Scientist: The target is a bacterial metallo-beta-lactamase domain-containing protein: MEGHDLVIIDAGHTDTAVSTCLYVPSAGLLVGGDVVYNGIHVYLGETDLRTRRDWIETLDRIESLSPTAVVAGHKKPDNQDAPGIIAETRQYLRDFDELNRSTSTAHELYEAMLARHPDRANPGSLWEASNAVKKQP

The starting nanobody, numbered sequentially along its chain, is: DVQLVESGGGLVQPGGSLRLSCAASESIRGINVLAWYRQGPGEQRELVAVIVLSGLTLYADSVKGRFTISRDNAKNMVYLLMSNLRPEDTAVYYCNRLGGTPWGQGTQVTVSS

The predicted pose of the binder on its target:
């Protein structure tokens, strides 16, 4: 090994076009940046179906490192840095895609996602994403 | 989108010190992970230091022991205190969310005798 404490992981497209994770193998620590969200509505306003699929694949890759702690870029202050937030972020993306297919309007999608994820903060991000995805012709 | 504006760069002799500043357009309390990057002439942009809201800091091996990242959430500022500067630290320095876009203009640091 190179003797570095940090392993840089190119995360590709997530909430924005380019994202990066840091992995600290000696501590089992993943600093997920914008790839993972912890208790916060995920910003999806700049994503589409393909980039959300790619994001899920990235989540699968970092989960395979079996980290013992995961630090999200967006986090409720009181939440723990639990590794389970990787799966929670993945499920949020899957719920968004499912509910987008089963709803007609941005308001319907927004309300359905709030009902699925009642404890996440910053619903403004969800409102923006709901409007963005429903504005497609 | 949060705008992050870097300042504090300049010309300094080897062994010298500089403090870089990063001013945010919005509260940084909502940004858990902030970072400094740098890009030397003809090089790829590289991560220099990371600070988490919890106070956890991480550094690239090349700057460990010489650089200190800090954040002042009340003032919406991120800082990079650089000590014992070397010519290889010459770069444009950028502040951003970890892996975020867009990039600011950066601030030039030149270490030259």
């Amino acid at each position: 090994m190179e003797g570095h404490d940090l392993v840089i992981i190119d995360a590709g497209h997530t909430d924005t076009a380019v994202s990066t994770c840091l992995y600290v193998p000696s501590a089992g620590l993943l600093v997920g940046g914008d790839v993972v969200y912890n208790g916060i509505h995920v910003y999806l306003g700049e994503t589409d179906l393909r980039t959300r699929r790619d994001w899920i694949e990235t989540l699968d890759r970092i989960e395979s490192l079996s980290p013992t702690a995961v630090v999200a870029g967006h986090k409720k202050p009181d939440n723990q840095d639990a590794p389970g937030i990787i799966a929670e972020t993945r499920q949020y993306l899957r719920d968004f895609d499912e509910l987008n297919r089963s709803t007609s309007t941005a308001h319907e999608l927004y309300e359905a996602m709030l009902a699925r994820h009642p404890d996440r903060a910053n619903p403004g991000s969800l409102w923006e994403a709901s409007n963005a995805v429903k504005k497609q012709p | 989108d949060v705008q992050l504006v870097e300042s504090g760069g300049g010309l300094v002799q080897p062994g010298g010190s500089l403090r870089l500043s990063c001013a945010a357009s919005e509260s940084i309390r909502g940004i858990n992970v902030l970072a400094w990057y740098r890009q030397g002439p003809g090089e790829q942009r590289e991560l220099v230091a990371v600070i988490v809201l919890s106070g956890l800091t991480l550094y690239a091996d090349s700057v460990k022991g010489r650089f200190t990242i800090s954040r002042d959430n009340a003032k919406n500022m991120v800082y990079l205190l650089m000590s014992n500067l070397r010519p290889e630290d010459t770069a444009v320095y950028y502040c951003n969310r970890l892996g975020g876009t867009p990039w600011g203009q950066g601030t030039q640091v030149t270490v030259s005798s």

Colleague: All structures and outcomes here are computed, so statements about binding describe a predicted interface that no experiment has tested.

Scientist: What happens in the first round, with R29A/T57I/T101G in the binder?

Colleague: It scores below the starting design, which remains our reference. Binder Thr101 in CDR3 only grazes target Thr16 and Val18, while binder Arg29 and Thr57 have no lasting contacts. The variant cannot be placed reliably on the target, and those sparse contacts don't explain why.

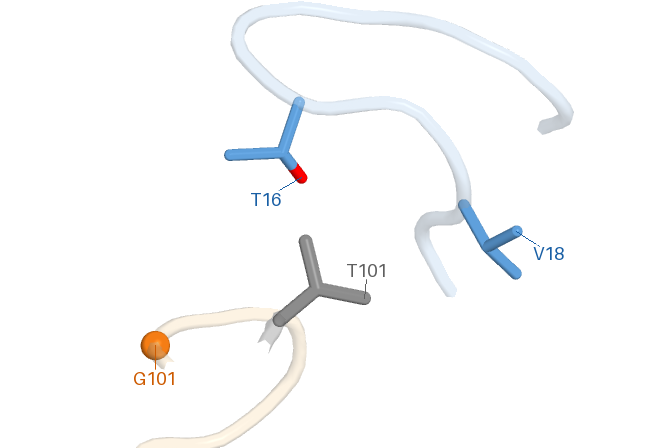
T101G is shown with the old side chain in gray, the new in orange, and target Thr16 and Val18 in blue. Here and below, any dashes link polar atoms that lie close in one sampled model; the text follows the consensus of the predictions, so the two can differ.

Scientist: And N32I alone?

Colleague: Predicted affinity falls. Binder Asn32 in CDR1 hydrogen-bonds to the backbone of target Ala72 and rests against that loop, including Gly73 and Lys75. Isoleucine's side chain cannot form that bond, which may matter in this setting, though its own position is uncertain.

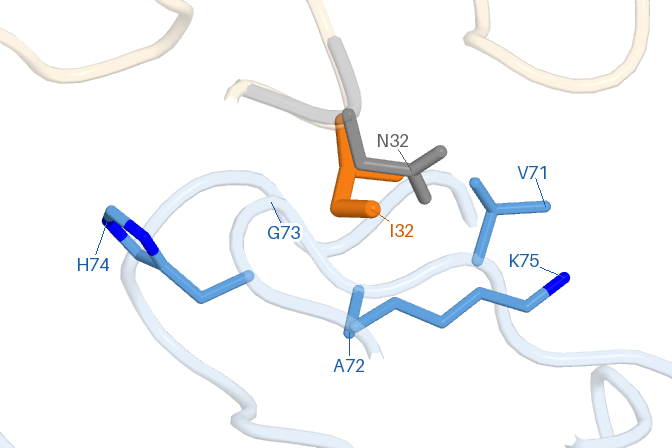
N32I is overlaid on the earlier pose beside target Ala72, Gly73 and Lys75.

Scientist: What about L98I?

Colleague: Computed binding goes down. Binder Leu98 in CDR3 lies on a nonpolar patch formed by target Leu22, Val31 and Gly33. The variant has no dependable pose, but isoleucine branches nearer the backbone, so shape may matter here as well as hydrophobicity.

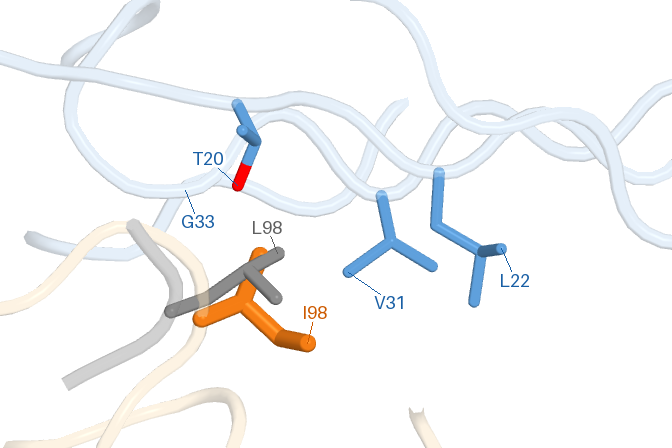
L98I appears with target Thr20, Leu22, Val31 and Gly33.

Scientist: How does L58F/R97K/G100R fare?

Colleague: It is expected to be a weaker binder. In the reference, binder Leu58 meets target Val24, and binder Arg97 forms a salt bridge with target Asp34, which binder Gly100 just brushes. The new contacts are unresolved, and no single substitution can be blamed.

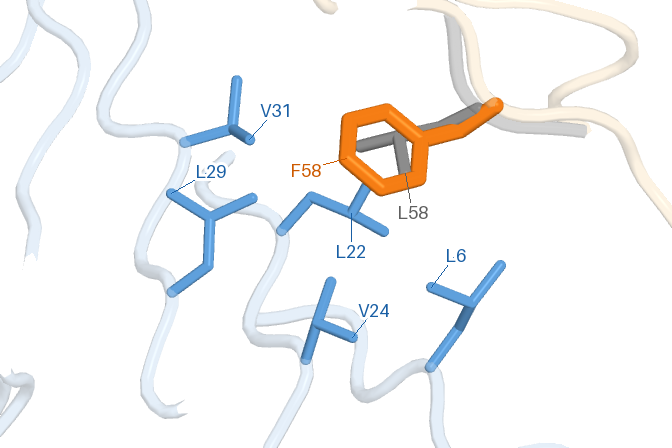
L58F is shown among target Leu6, Val24 and Leu29.

Scientist: What does G30D/V52D/Y59W do?

Colleague: It scores below the reference. Binder Val52 in CDR2 leans on target Val71, whereas binder Gly30 and Tyr59 make only glancing contacts. Putting a charged aspartate against valine could be costly, but the variant yields no trustworthy arrangement to check.

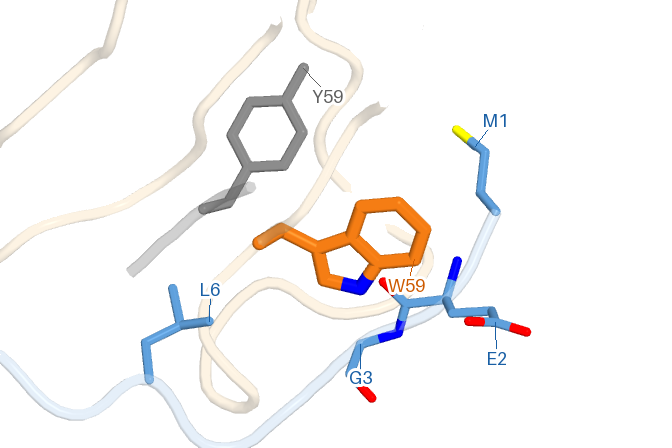
Y59W appears near target Met1, Glu2, Gly3 and Leu6.

Scientist: And L56I/L98F/G100R?

Colleague: Predicted affinity rises, making this the reference. Binder Phe98 covers target Leu22, Val31 and Gly33 as leucine did, now with a broad aromatic face. Binder Arg100 forms salt bridges with target Asp15 and Asp34, while binder position 56 still only skims target Leu29.

The pose shifts, costing binder Arg97 its salt bridge, binder Val50 its packing against target Leu22, and binder Asn32 its backbone hydrogen bond with target Gly73. The ring or the new charge pairing may outweigh those losses, but this round cannot separate them.

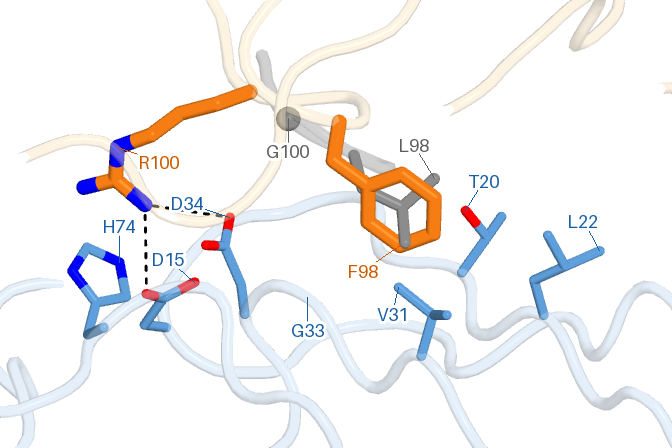
L98F and G100R are shown with target Asp15, Leu22, Val31 and Asp34.

Scientist: From there, what about V33M/T57R/R100V?

Colleague: Computed binding goes down sharply, and no clear pose emerges. Valine cannot keep binder Arg100's salt bridges, and a long methionine may fit poorly where binder Val33 meets target Val31. Binder Thr57 has no stable contact to lose.

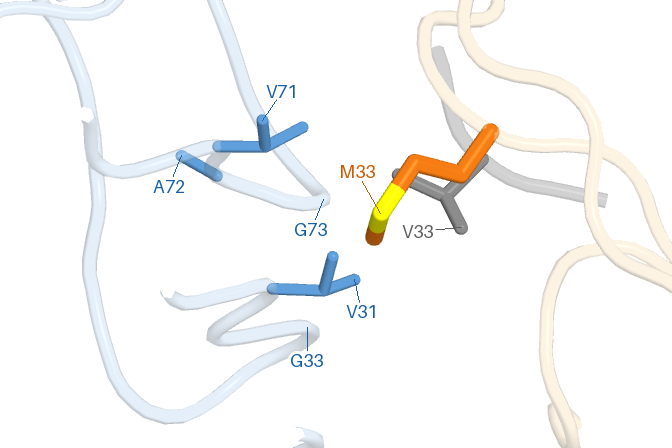
V33M appears beside target Val31, Val71 and Gly73.

Scientist: How does N32I do on this reference?

Colleague: It scores far below it. Binder Asn32 still bonds to the backbone of target Ala72, and the isoleucine variant has no reliable placement. This design also seems to depend on that polar attachment.

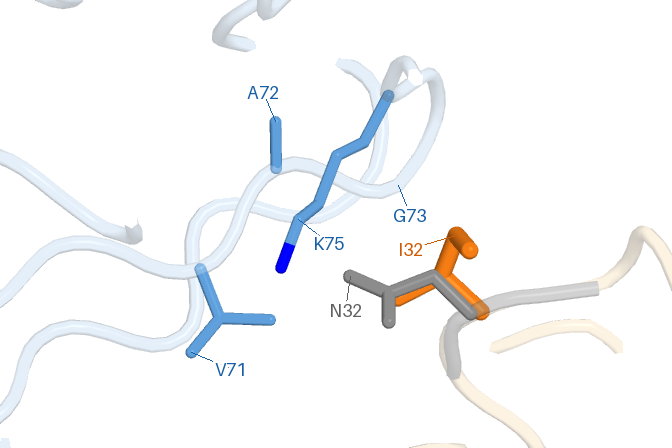
N32I is shown with target Val71, Ala72, Gly73 and Lys75.

Scientist: What comes of L58F/Y59M/F98Y?

Colleague: Predicted affinity falls steeply. Binder Leu58 sits against target Val24 and Leu29, and binder Tyr59 grazes target Leu6. A ring at binder position 58 might crowd its neighbours, while tyrosine at 98 brings a hydroxyl to a nonpolar patch. With the new pose uncertain, both remain guesses.

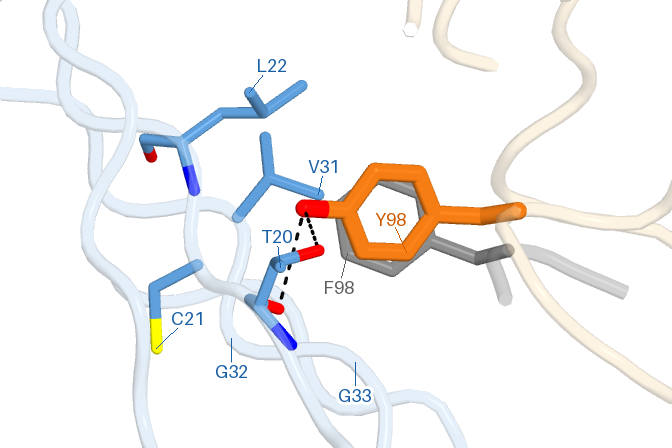
F98Y appears with target Thr20, Leu22, Val31 and Gly33.

Scientist: And V50G/Y59F/F98P?

Colleague: That is expected to be a much weaker binder. Binder Val50 and Tyr59 touch the target only lightly, so suspicion falls on proline at 98, which removes the aromatic ring and constrains the backbone. Its effect isn't isolated, however, and the variant's contacts are unclear.

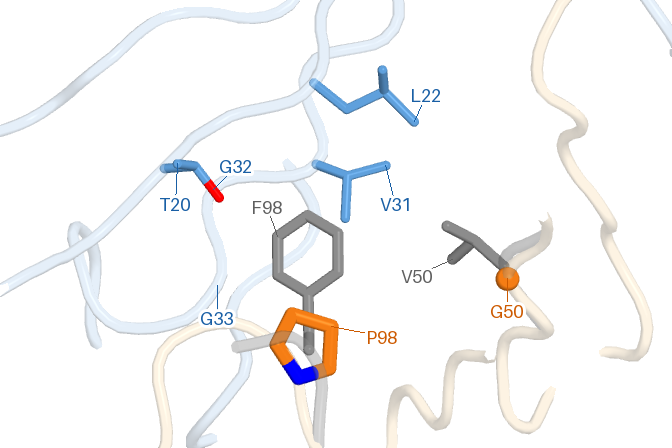
F98P and V50G are overlaid on the earlier pose near target Leu22, Val31 and Gly33.

Scientist: What about F98T/G99F/T101P?

Colleague: It scores far below the reference and finds no convincing pose. Binder Gly99 and Thr101 make no persistent contacts, while threonine offers much less nonpolar surface than binder Phe98. A ring next door apparently fails to compensate in this combination.

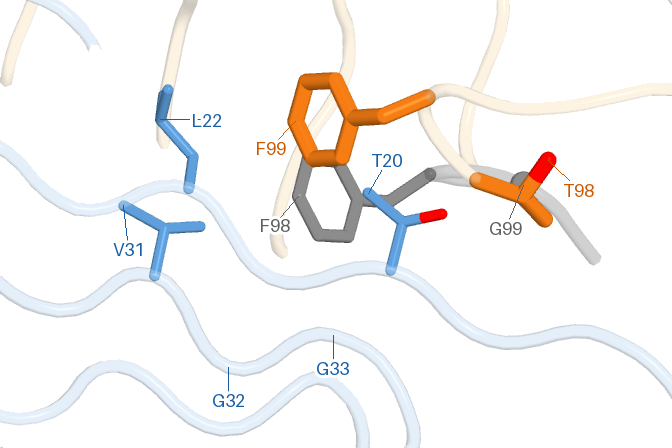
F98T and G99F are shown with target Thr20, Leu22 and Val31.

Scientist: And F98I by itself?

Colleague: Computed binding goes down a long way. This isolates binder position 98: even a hydrophobic replacement leaves the complex poorly defined. Phenylalanine's flat ring probably spans target Leu22, Val31 and Gly33 in a way that shorter, branched isoleucine cannot.

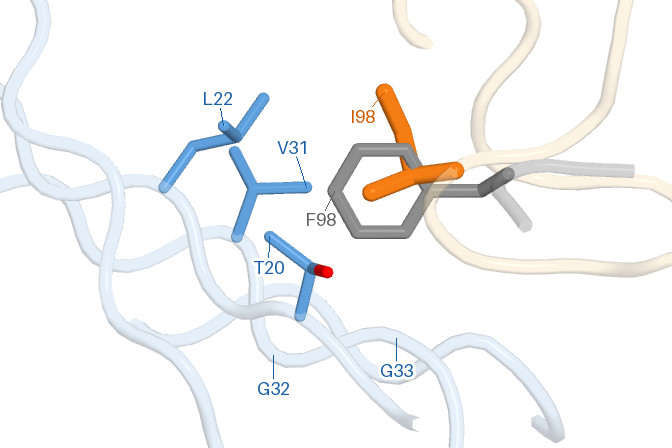
F98I appears beside target Leu22, Val31 and Gly33.

Scientist: What does V33I do?

Colleague: Predicted affinity rises greatly, and this becomes the reference. Binder Ile33 in CDR1 keeps valine's contact with target Val31 and also reaches target Val71 and Gly73. Elsewhere, binder Leu58 gains packing against target Leu6. The extra carbon plausibly fills a small gap while preserving valine's branched shape.

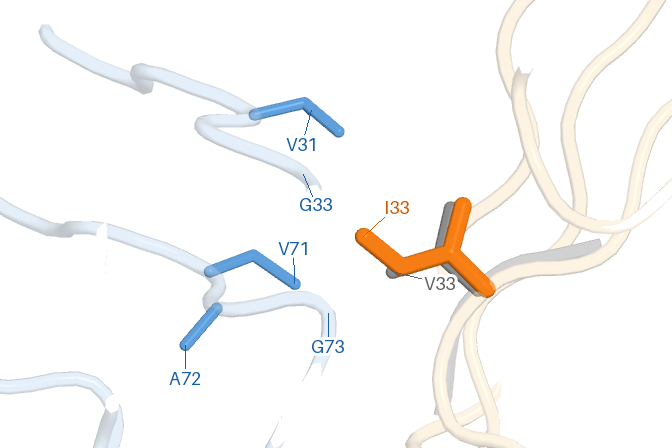
V33I is shown among target Val31, Val71 and Gly73.

Scientist: How about T57I/F98L/R100G?

Colleague: It is expected to be a far weaker binder. Glycine removes binder Arg100's salt bridges to target Asp15 and Asp34, along with its hydrogen bond to target His74, while leucine shrinks the hydrophobic surface at binder position 98. Either could contribute, and the resulting pose is too uncertain to decide.

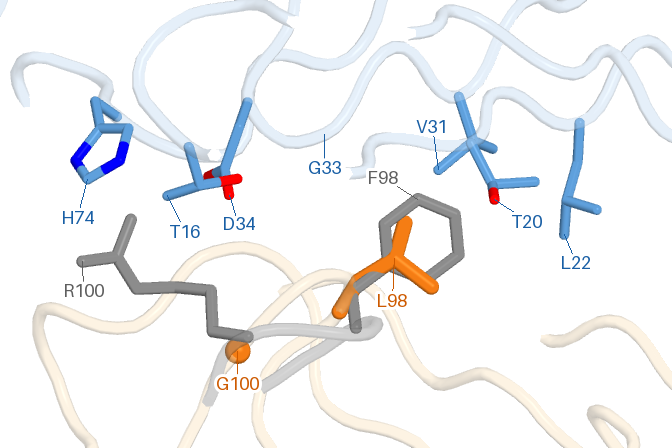
F98L and R100G are overlaid on the earlier pose with target Leu22, Val31, Asp34 and His74.

Scientist: And N32E/L58A/F98L?

Colleague: Predicted affinity falls heavily, with no credible placement. Alanine is probably too short to replace binder Leu58 against target Leu6, Val24 and Leu29, and the binder's Phe98 ring goes too. Glutamate also lacks the amide donor of binder Asn32, which bonds to target Ala72.

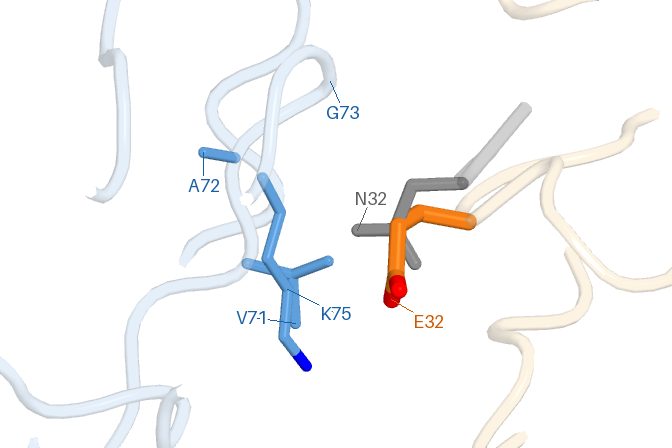
N32E appears next to target Ala72, Gly73 and Lys75.

Scientist: What happens with G30L/N32I/R100G?

Colleague: It scores above the reference and takes its place. Binder Leu30 reaches target Pro77, where glycine had no regular contact. Binder Ile32 gives up the hydrogen bond to target Ala72 and lies against target Gly73 and Lys75. Binder Arg100's interactions vanish, but Arg97 regains its salt bridge to target Asp34. Binder Val50 and Phe98 gain packing against target Leu22 and Thr20 respectively, while binder Leu58 loses target Leu6.

N32I alone lowers computed binding in both earlier settings, so context appears to matter. Perhaps binder Leu30 and Ile33 let CDR1 hold this loop through nonpolar packing, though no substitution earns the credit alone.

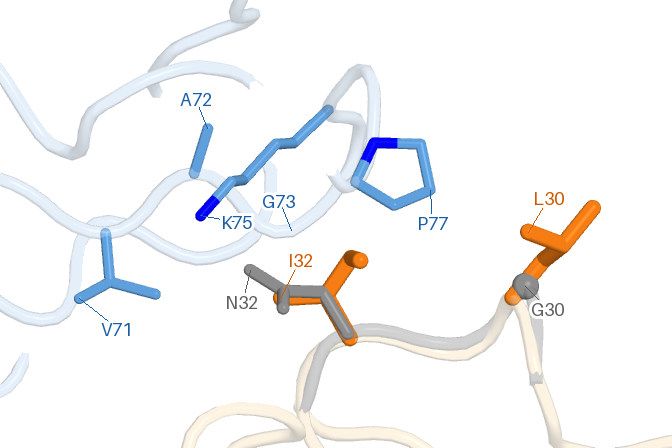
N32I and G30L are shown with target Gly73, Lys75 and Pro77.

Scientist: And I32N/I33V/F98L?

Colleague: Computed binding goes down markedly. Binder Asn32 recovers its hydrogen bonds to target Ala72 and Gly73, but binder Val33 loses target Val71 and Gly73, and binder Leu98 loses target Thr20 and Gly33. The restored bonds seem unable to make up for the reduced packing.

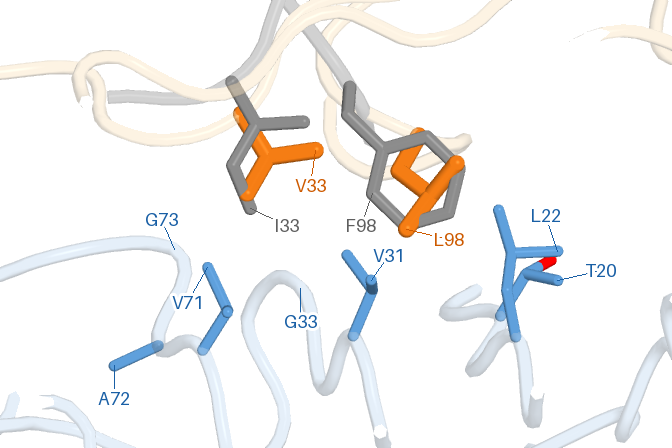
F98L and I33V appear with target Thr20, Val31, Gly33, Val71 and Gly73.

Scientist: What about Y59A/R97S/F98H?

Colleague: It scores far below the reference. Serine cannot maintain binder Arg97's salt bridge to target Asp34, and histidine is smaller and more polar than binder Phe98. Binder Tyr59 has only a faint contact with target Leu6 to lose. The variant's pose is unresolved, as is each substitution's share.

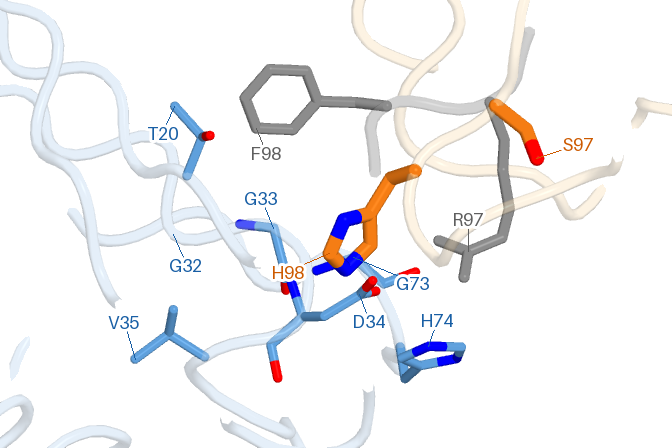
F98H and R97S are overlaid on the earlier pose near target Thr20, Gly33 and Asp34.

Scientist: Which design is best overall?

Colleague: The one carrying G30L/N32I/V33I/L56I/L98F, with binder position 100 back at glycine. It has a confidently predicted interface and is expected to be a much stronger binder than the start: DVQLVESGGGLVQPGGSLRLSCAASESIRLIIILAWYRQGPGEQRELVAVIVLSGITLYADSVKGRFTISRDNAKNMVYLLMSNLRPEDTAVYYCNRFGGTPWGQGTQVTVSS

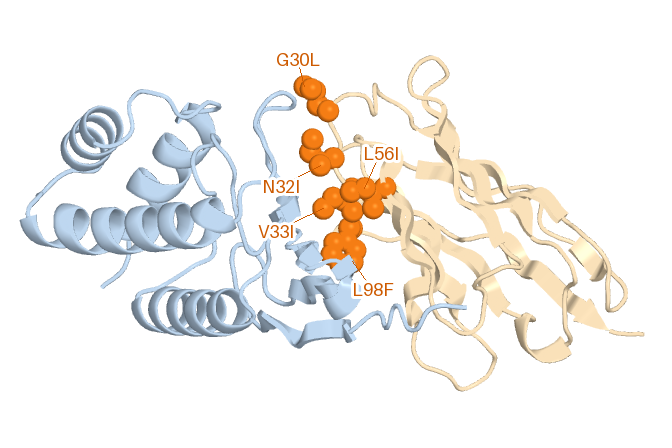
The whole final complex shows the target in pale blue, the binder in pale orange, and side chains that differ from the start as orange spheres.

Scientist: So what does this target want from a binder?

Colleague: The predictions favor closely fitted hydrophobic side chains: phenylalanine at binder position 98 over target Thr20, Leu22, Val31 and Gly33, and isoleucine at binder position 33 against target Val31, Val71 and Gly73. Binder Leu47, Val50, Val52, Ile56 and Leu58 extend that cover across the target's strands.

They also favor an arginine paired with target Asp34, from binder position 97 or 100 depending on the pose. Binder Leu30 and Ile32 suit the target loop from Gly73 to Pro77 in the final combination, whereas the earlier designs prefer asparagine at 32.

The clearest thing to avoid is isoleucine at binder position 98. Every other replacement of Phe98 also lowers predicted affinity, though always alongside other substitutions. More tentatively, the predictions argue against putting charge on the hydrophobic patch or leaving target Asp34 without a partner.